User: The target is a tetratricopeptide repeat protein from Bacillaceae.

Target sequence: MNRYEESYHLYDEGMVRFENGDYPSSLNCFLKSCELNEHFKTYSRIGECLTKLGKQNESVTYMKKAFELNPNNDKVSLQYSEALIMSGNIIRAREILIRLIDRNSSYKPAKIVLDKISRLNK

Starting minibinder sequence: MFEDLSPEERRRRIQRIADDIVAKGEDPSPERKRELRELLRAQYGEAGEDILIRILVGAQYSKLDPDTDDTFRLPQ

The predicted pose of the binder on its target:
């Protein structure tokens, strides 16, 4: 099995453990997957595990990595912006959300989050 | 024939095909693979085969964990 095929098998295992609520084990699977194949989805999943584990600063680091690999992916952009909000970087999160809405004006989750943080500035 | 396209035209065609394969999350037909392999070889030489494998693996990621705007990032 080449490293790419092993990486997606580990990714699949990571998802199963995530769905079962075993976040430490899920995180380990995704980290091993990422070592074999750098992929933006894997970085997002690592960030999700870290958020579940209460490790917000580490989560934002991995969400940033996912965003940098695929900055035009709507879900990844939203996830990174949400991680930034949770870590207190509202200015950067707003910038990302505005650019997301500019490129996809029908993406409701981004509008909801942007509206929420805009009300906080009033 | 693909070698007659400009490098820019080849890159755009490869990008379009790669994004479609990844978005669908499906193993492409042998004919589609052959076309993509030839384009990648013309554009990237021997590195083209590794890029082809990465596109096909990317489709498997999209199948396992779907996202409505999955894409593939070609190397420069």
């Amino acid at each position: 099995m080449n490293r790419y095929e092993e990486s997606y098998h580990l990714y699949d295992e990571g998802m199963v453990r995530f769905e079962n609520g075993d976040y430490p084990s899920s995180l380990n699977c995704f980290l091993k997957s990422c070592e074999l194949n750098e992929h933006f989805k894997t970085y997002s999943r690592i960030g999700e595990c870290l958020t579940k584990l209460g490790k917000q600063n580490e989560s934002v680091t991995y969400m940033k990595k996912a965003f940098e690999l695929n900055p035009n992916n709507d879900k990844v952009s939203l996830q990174y912006s949400e991680a930034l909000i949770m870590s207190g970087n509202i200015i950067r999160a707003r910038e990302i959300l505005i650019r997301l809405i500019d490129r996809n004006s029908s993406y409701k989750p981004a509008k909801i989050v942007l509206d929420k943080i805009s009300r906080l500035n009033k | 024939m693909f070698e007659d396209l400009s490098p820019e035209e080849r890159r755009r065609r490869i990008q379009r095909i790669a994004d479609d394969i990844v978005a669908k999350g499906e193993d492409p037909s042998p004919e589609r693979k052959r076309e993509l392999r030839e384009l990648l070889r013309a554009q990237y030489g021997e590195a083209g085969e590794d890029i082809l494998i990465r596109i096909l693996v990317g489709a498997q990621y999209s199948k396992l964990d779907p996202d409505t705007d999955d894409t593939f990032r070609l190397p420069q």

Model: All structures and binding outcomes here are computed predictions, not measurements.

User: Tell me whether Q60E leaves the binder binding better or worse than the starting design.

Model: Better, by prediction. On the binder's third helix, E60 rests against target Y8 just as glutamine does. Elsewhere, binder Y61 gains a hydrogen bond to target N37, and binder R54 leaves target Y4. These contacts don't clearly explain the gain. This mutant becomes the reference, the best design so far, on which further replacements are made.

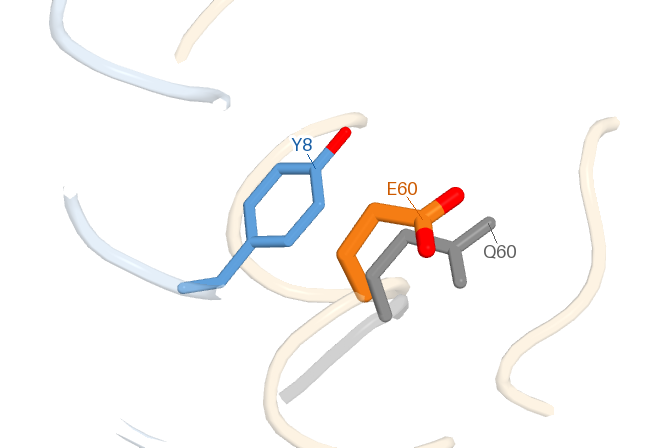
Q60E beside target Y8, with the old side chain gray, the new one orange and target residues blue. Here and below, any dashes link polar atoms that lie close in one sampled model; a bond that most other predictions lack is treated as absent in the text.

User: Does D69N make this a better binder?

Model: No, predicted binding is about the same, so the reference stays. D69, in the binder loop after the third helix, touches target N73 and hydrogen-bonds to the backbone of target D74, close to that residue's negative charge. Asparagine removes the repulsion and still bonds to D74, but loses the N73 packing, so the effects may cancel.

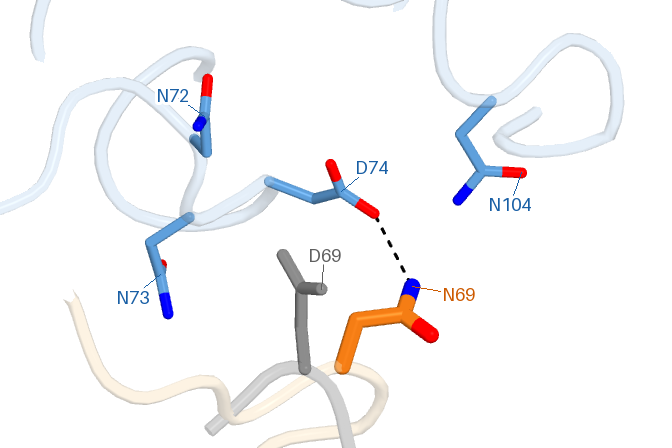
D69N with target N72, N73, D74 and N104.

User: Does I53K+Y61K+L64Y+D67N sacrifice binding strength?

Model: Yes, predicted strength falls sharply, and the binder cannot be placed reliably. In the reference, binder I53 touches target Y4, binder L64 meets target Y8 and D12, and binder D67 makes only glancing contact. Binder Y61 lies against target Y8, Y11 and H39 and hydrogen-bonds to S7 and N37. Losing that ring is a plausible cause, but no replacement is isolated here.

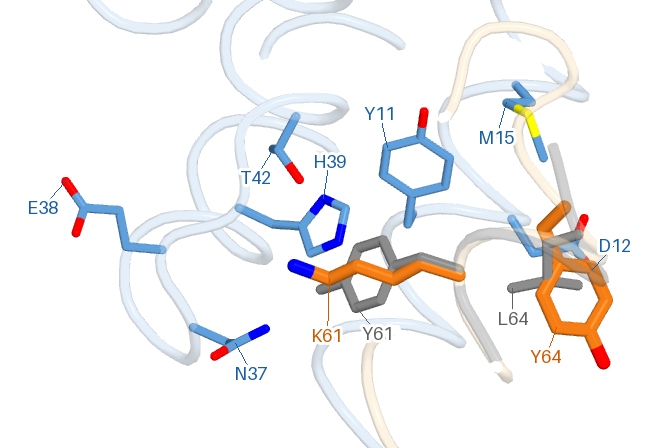
Y61K+L64Y laid onto the reference pose, near target Y11, D12, M15, N37 and H39.

User: Is I53V+Y61V+L64I+D65V harmful or helpful to the complex?

Model: Very harmful in the prediction, which finds no dependable bound arrangement. Binder D65 normally hydrogen-bonds to target Y11, packs against Y11 and M15, makes a backbone hydrogen bond to K41 and forms a salt bridge with R45. Valine supplies neither that charge nor the ring and hydroxyl of binder Y61, though the blame cannot be divided.

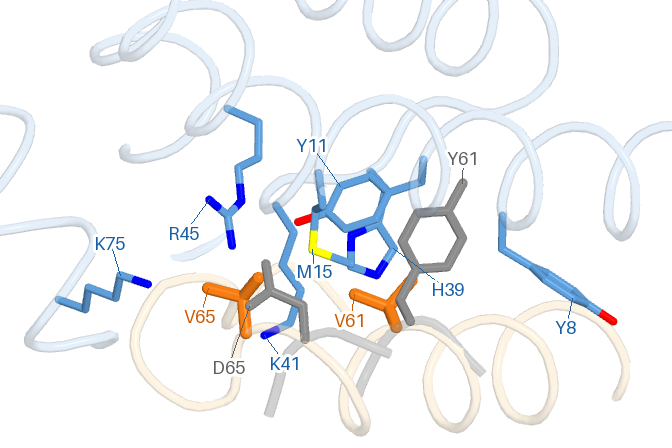
Y61V+D65V laid onto the reference pose, near target Y8, Y11, H39, K41 and R45.

User: Would I53M+E60P+D67S+D69N be a stronger or weaker candidate?

Model: Much weaker, the predictions suggest. The binder shifts: its M53 has no stable contact, its N69 bonds to target K41 instead of D74, and its D70 loses a salt bridge to that lysine, although its T68 gains hydrogen bonds. Binder S67 only brushes the target. Binder P60 still meets target Y8, but proline may distort the helix, one possible cause among several.

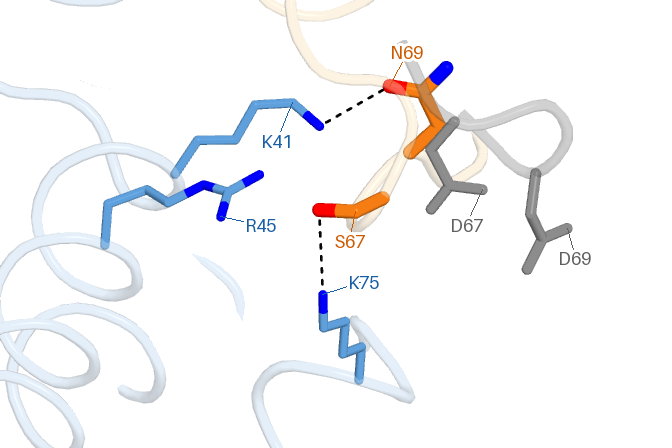
D67S+D69N near target K41, R45 and K75, with the old binder laid onto the new pose.

User: Tell me whether T71P binds better or worse than the reference.

Model: Far worse, as modelled. Either residue at this binder loop position only grazes target N70, and binder D70 adds contact with target F40. The contacts don't explain the drop; proline may restrict the loop unfavorably.

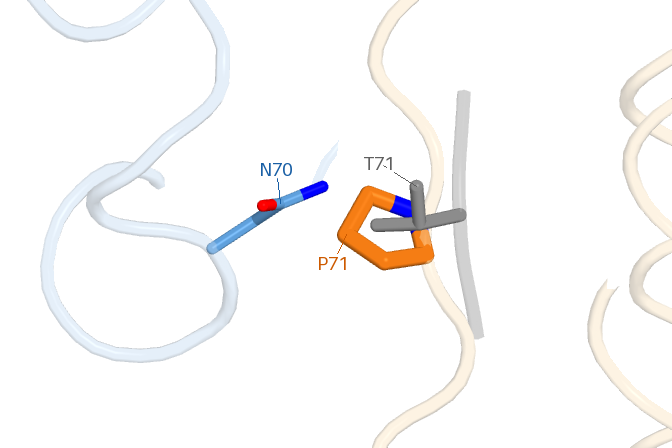
T71P beside target N70.

User: Does R54A make a better binder?

Model: No, a much worse one is predicted. Binder R54, on the third helix, sits near the like charge of target R3. Alanine removes that repulsion and touches target Y4. Nearby helix contacts are added, while binder Y61 loses its bond to target N37 and gains one to the backbone of target S7. None of this clearly accounts for so large a loss.

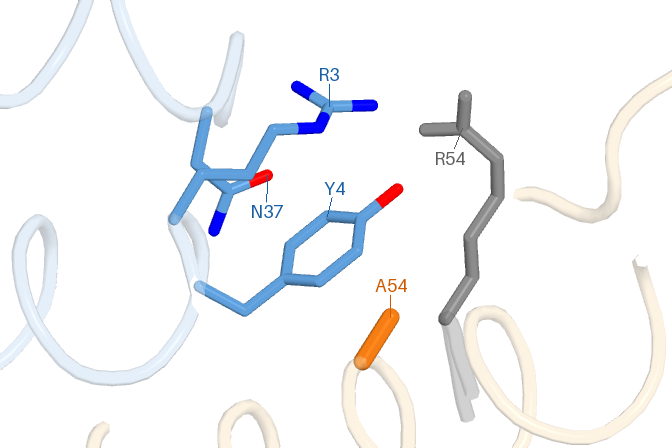
R54A with target R3, Y4 and N37.

User: Does D69E sacrifice binding strength?

Model: Yes, computed strength drops. Binder E69 makes a backbone hydrogen bond to target N73, but gives up aspartate's packing there and its bond to the backbone of target D74. The charge is unchanged, so the extra length may fit poorly.

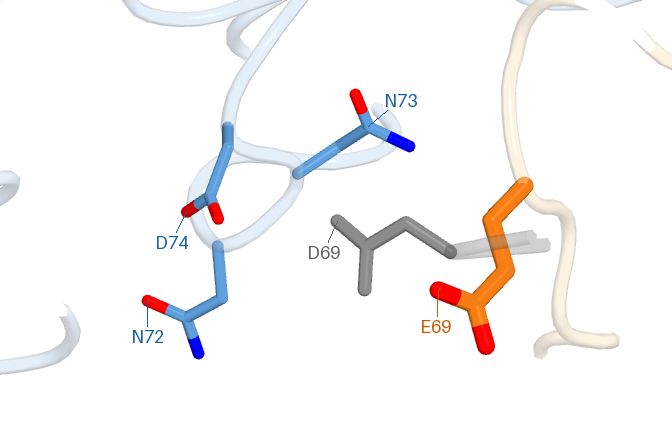
D69E with target N72, N73 and D74.

User: Is D69K harmful or helpful?

Model: Harmful, by prediction. Lysine could in principle pair with target D74, but it makes only the same backbone bond to target N73 as glutamate. Binder T68 gains contacts, while binder D70 loses its salt bridge to target K41. Long side chains of either charge fare worse, suggesting that size matters more here.

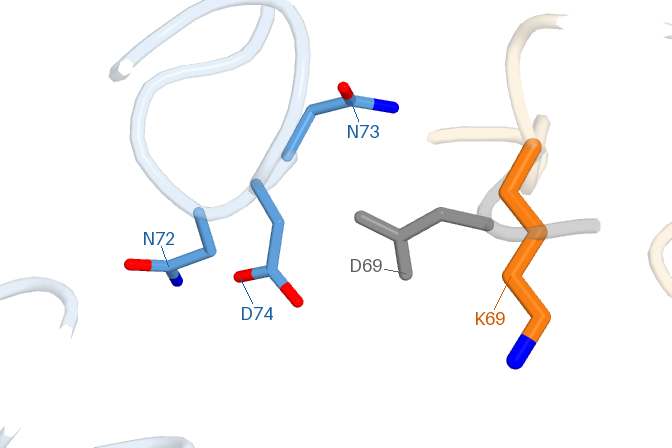
D69K with target N72, N73 and D74.

User: Would the L64F mutant be a stronger or weaker candidate?

Model: Far weaker, it seems, with no trustworthy predicted placement. L64, on the binder's third helix, fits against target Y8 and D12. A larger, rigid ring probably cannot use the same space.

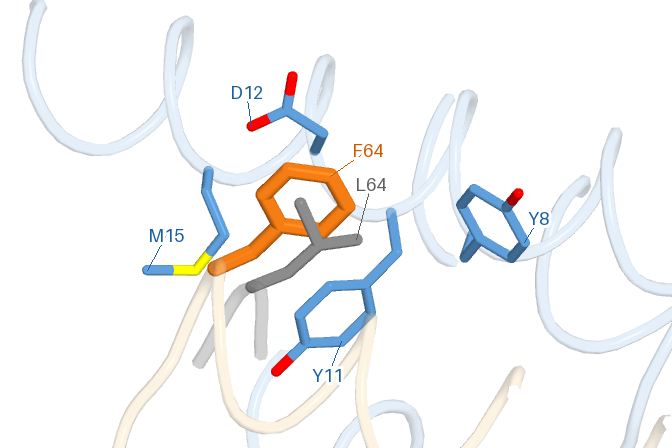
L64F with target Y8, Y11, D12 and M15.

User: Tell me whether I53F+L64V+D65S+D70E leaves binding better or worse.

Model: Far worse in the prediction, and how it would dock is uncertain. The replacements alter side chains that pack against target Y4 and Y8, along with those that pair with target R45 and K41. Serine cannot keep the salt bridge of binder D65, but any of the changes could contribute.

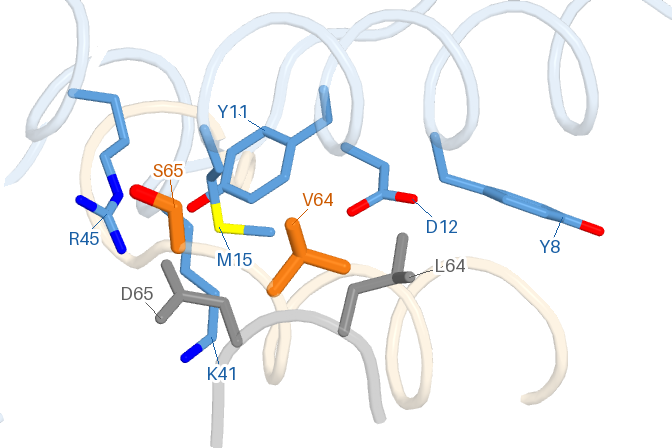
L64V+D65S laid onto the reference pose, near target Y8, Y11, D12, K41 and R45.

User: Does D65Y alone make a better binder?

Model: No, a far worse one is expected, and no convincing complex emerges. Tyrosine removes the charge facing target R45 and adds bulk where aspartate fits against target Y11 and M15. This spot appears to favor a small acidic residue, though charge and size are not separated.

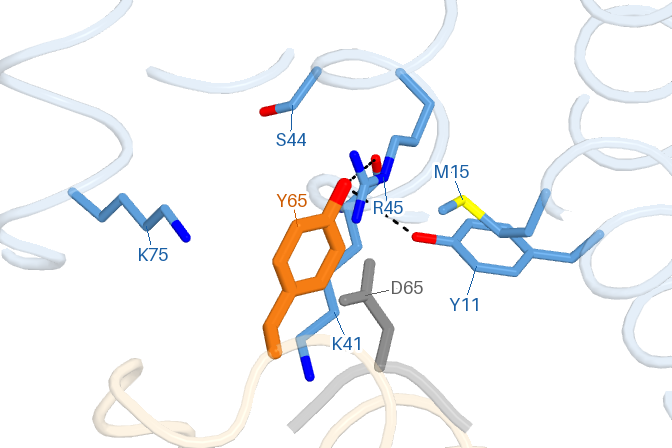
D65Y with target Y11, M15, K41 and R45.

User: Does P66F sacrifice binding strength?

Model: Yes, predicted strength declines. P66 in the binder loop just skims target K41, whereas phenylalanine reaches target F40, K41, S44, R45, K75 and V76. But the binder shifts, separating its I53 from target Y4, its Y61 from target N37 and its L64 from target D12. The new packing seems to come at the expense of the helix's fit.

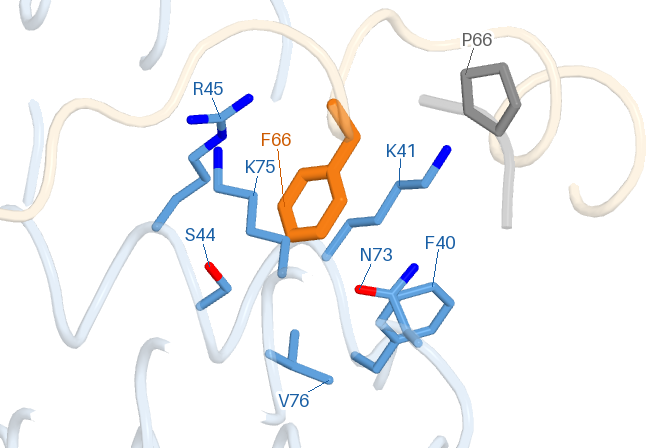
P66F near target F40, K41, R45 and K75, with the old binder laid onto the new pose.

User: Is E60F harmful or helpful to the complex?

Model: Harmful, as modelled. Phenylalanine lies against target Y8 as glutamate does and gains nothing else, so the contacts leave the loss unexplained. Glutamate outperforms both glutamine and phenylalanine, hinting that its charge is useful.

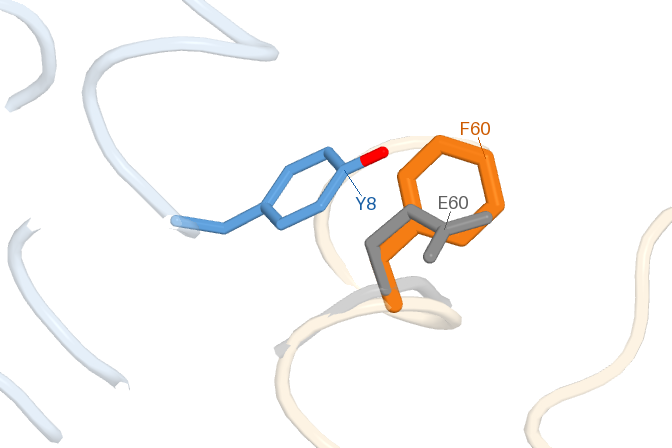
E60F beside target Y8.

User: Would I53M+V57A+T68P+D69N be a stronger or weaker candidate?

Model: Much stronger, by prediction, and it becomes the reference. Binder M53 keeps contact with target Y4, and the smaller A57 touches target Y8 as well as Y4. Binder D50 and R54 gain packing against target Y4, and binder Y61 bonds to target S33 instead of N37, so the helix may sit more snugly.

In the binder loop, P68, like the threonine it replaces, has no lasting target contact, but may steady the backbone. Binder N69 keeps aspartate's contacts with target N73 and D74 without the repulsion. No single replacement earns the credit: D69N alone is roughly neutral, and I53M+D69N also appears in a far weaker mutant.

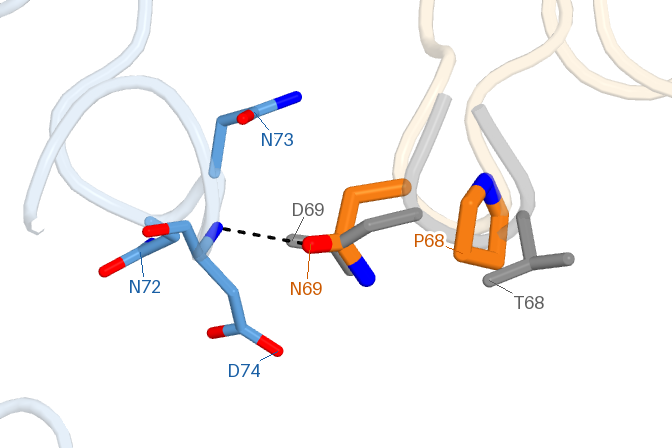
T68P+D69N with target N72, N73 and D74.

User: Tell me whether D70Q binds better or worse than this new reference.

Model: Worse, the prediction says. In the binder loop, glutamine leans on target F40 but loses aspartate's salt bridge to target K41. The charge pair is apparently worth more than that packing.

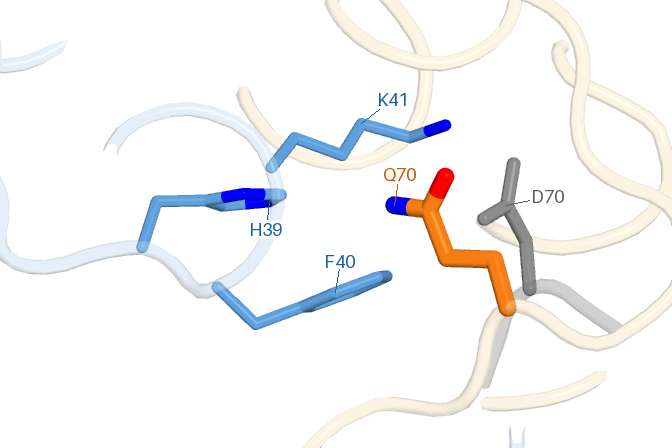
D70Q with target H39, F40 and K41.

User: Does R54V+E60Q+D65Q+N69H make a better binder?

Model: No, a far worse one is predicted, with no reliable binding geometry. The original residues contact target Y4, Y8, R45 and N73, respectively. Undoing Q60E and removing the charge of binder D65 are plausible costs, but their shares are unknown.

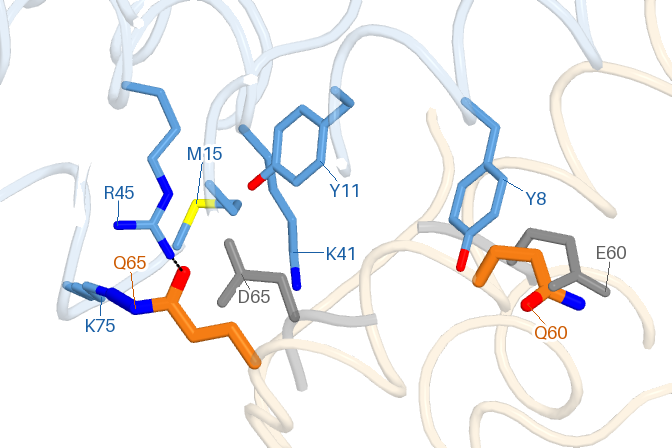
E60Q+D65Q with target Y8, Y11, M15, K41 and R45.

User: Which design is best overall?

Model: The one carrying I53M+V57A+Q60E+T68P+D69N. It is predicted to bind far better than the start, with a confidently modelled interface.

Final sequence: MFEDLSPEERRRRIQRIADDIVAKGEDPSPERKRELRELLRAQYGEAGEDILMRILAGAEYSKLDPDPNDTFRLPQ

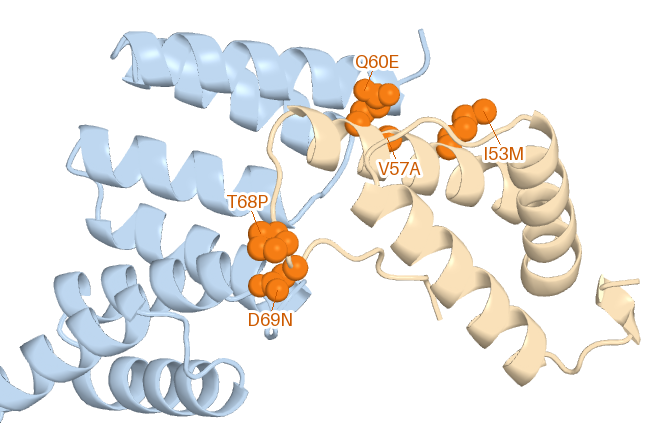
The whole final complex, with the target pale blue, the binder pale orange and side chains that differ from the start as orange spheres.

User: What does this target want from a binder?

Model: The predictions favor a helix lying along target Y4, Y8 and Y11. Binder D50, M53, R54 and a small A57 gather around target Y4, while an acidic E60 and an aliphatic L64 on the binder meet target Y8. Binder Y61 supplies both ring packing and hydrogen bonds, though it is never replaced alone.

In the binder loop, they favor short polar side chains: acidic D65 and D70 for target R45 and K41, and asparagine or aspartate at binder position 69 for target N73 and D74. They disfavor aromatic replacements at binder positions 60, 64, 65 and 66, long charged residues at 69, alanine at 54 and glutamine at 70. Proline depends on its place in the binder: it is part of the best design at 68, but sharply lowers predicted binding at 71.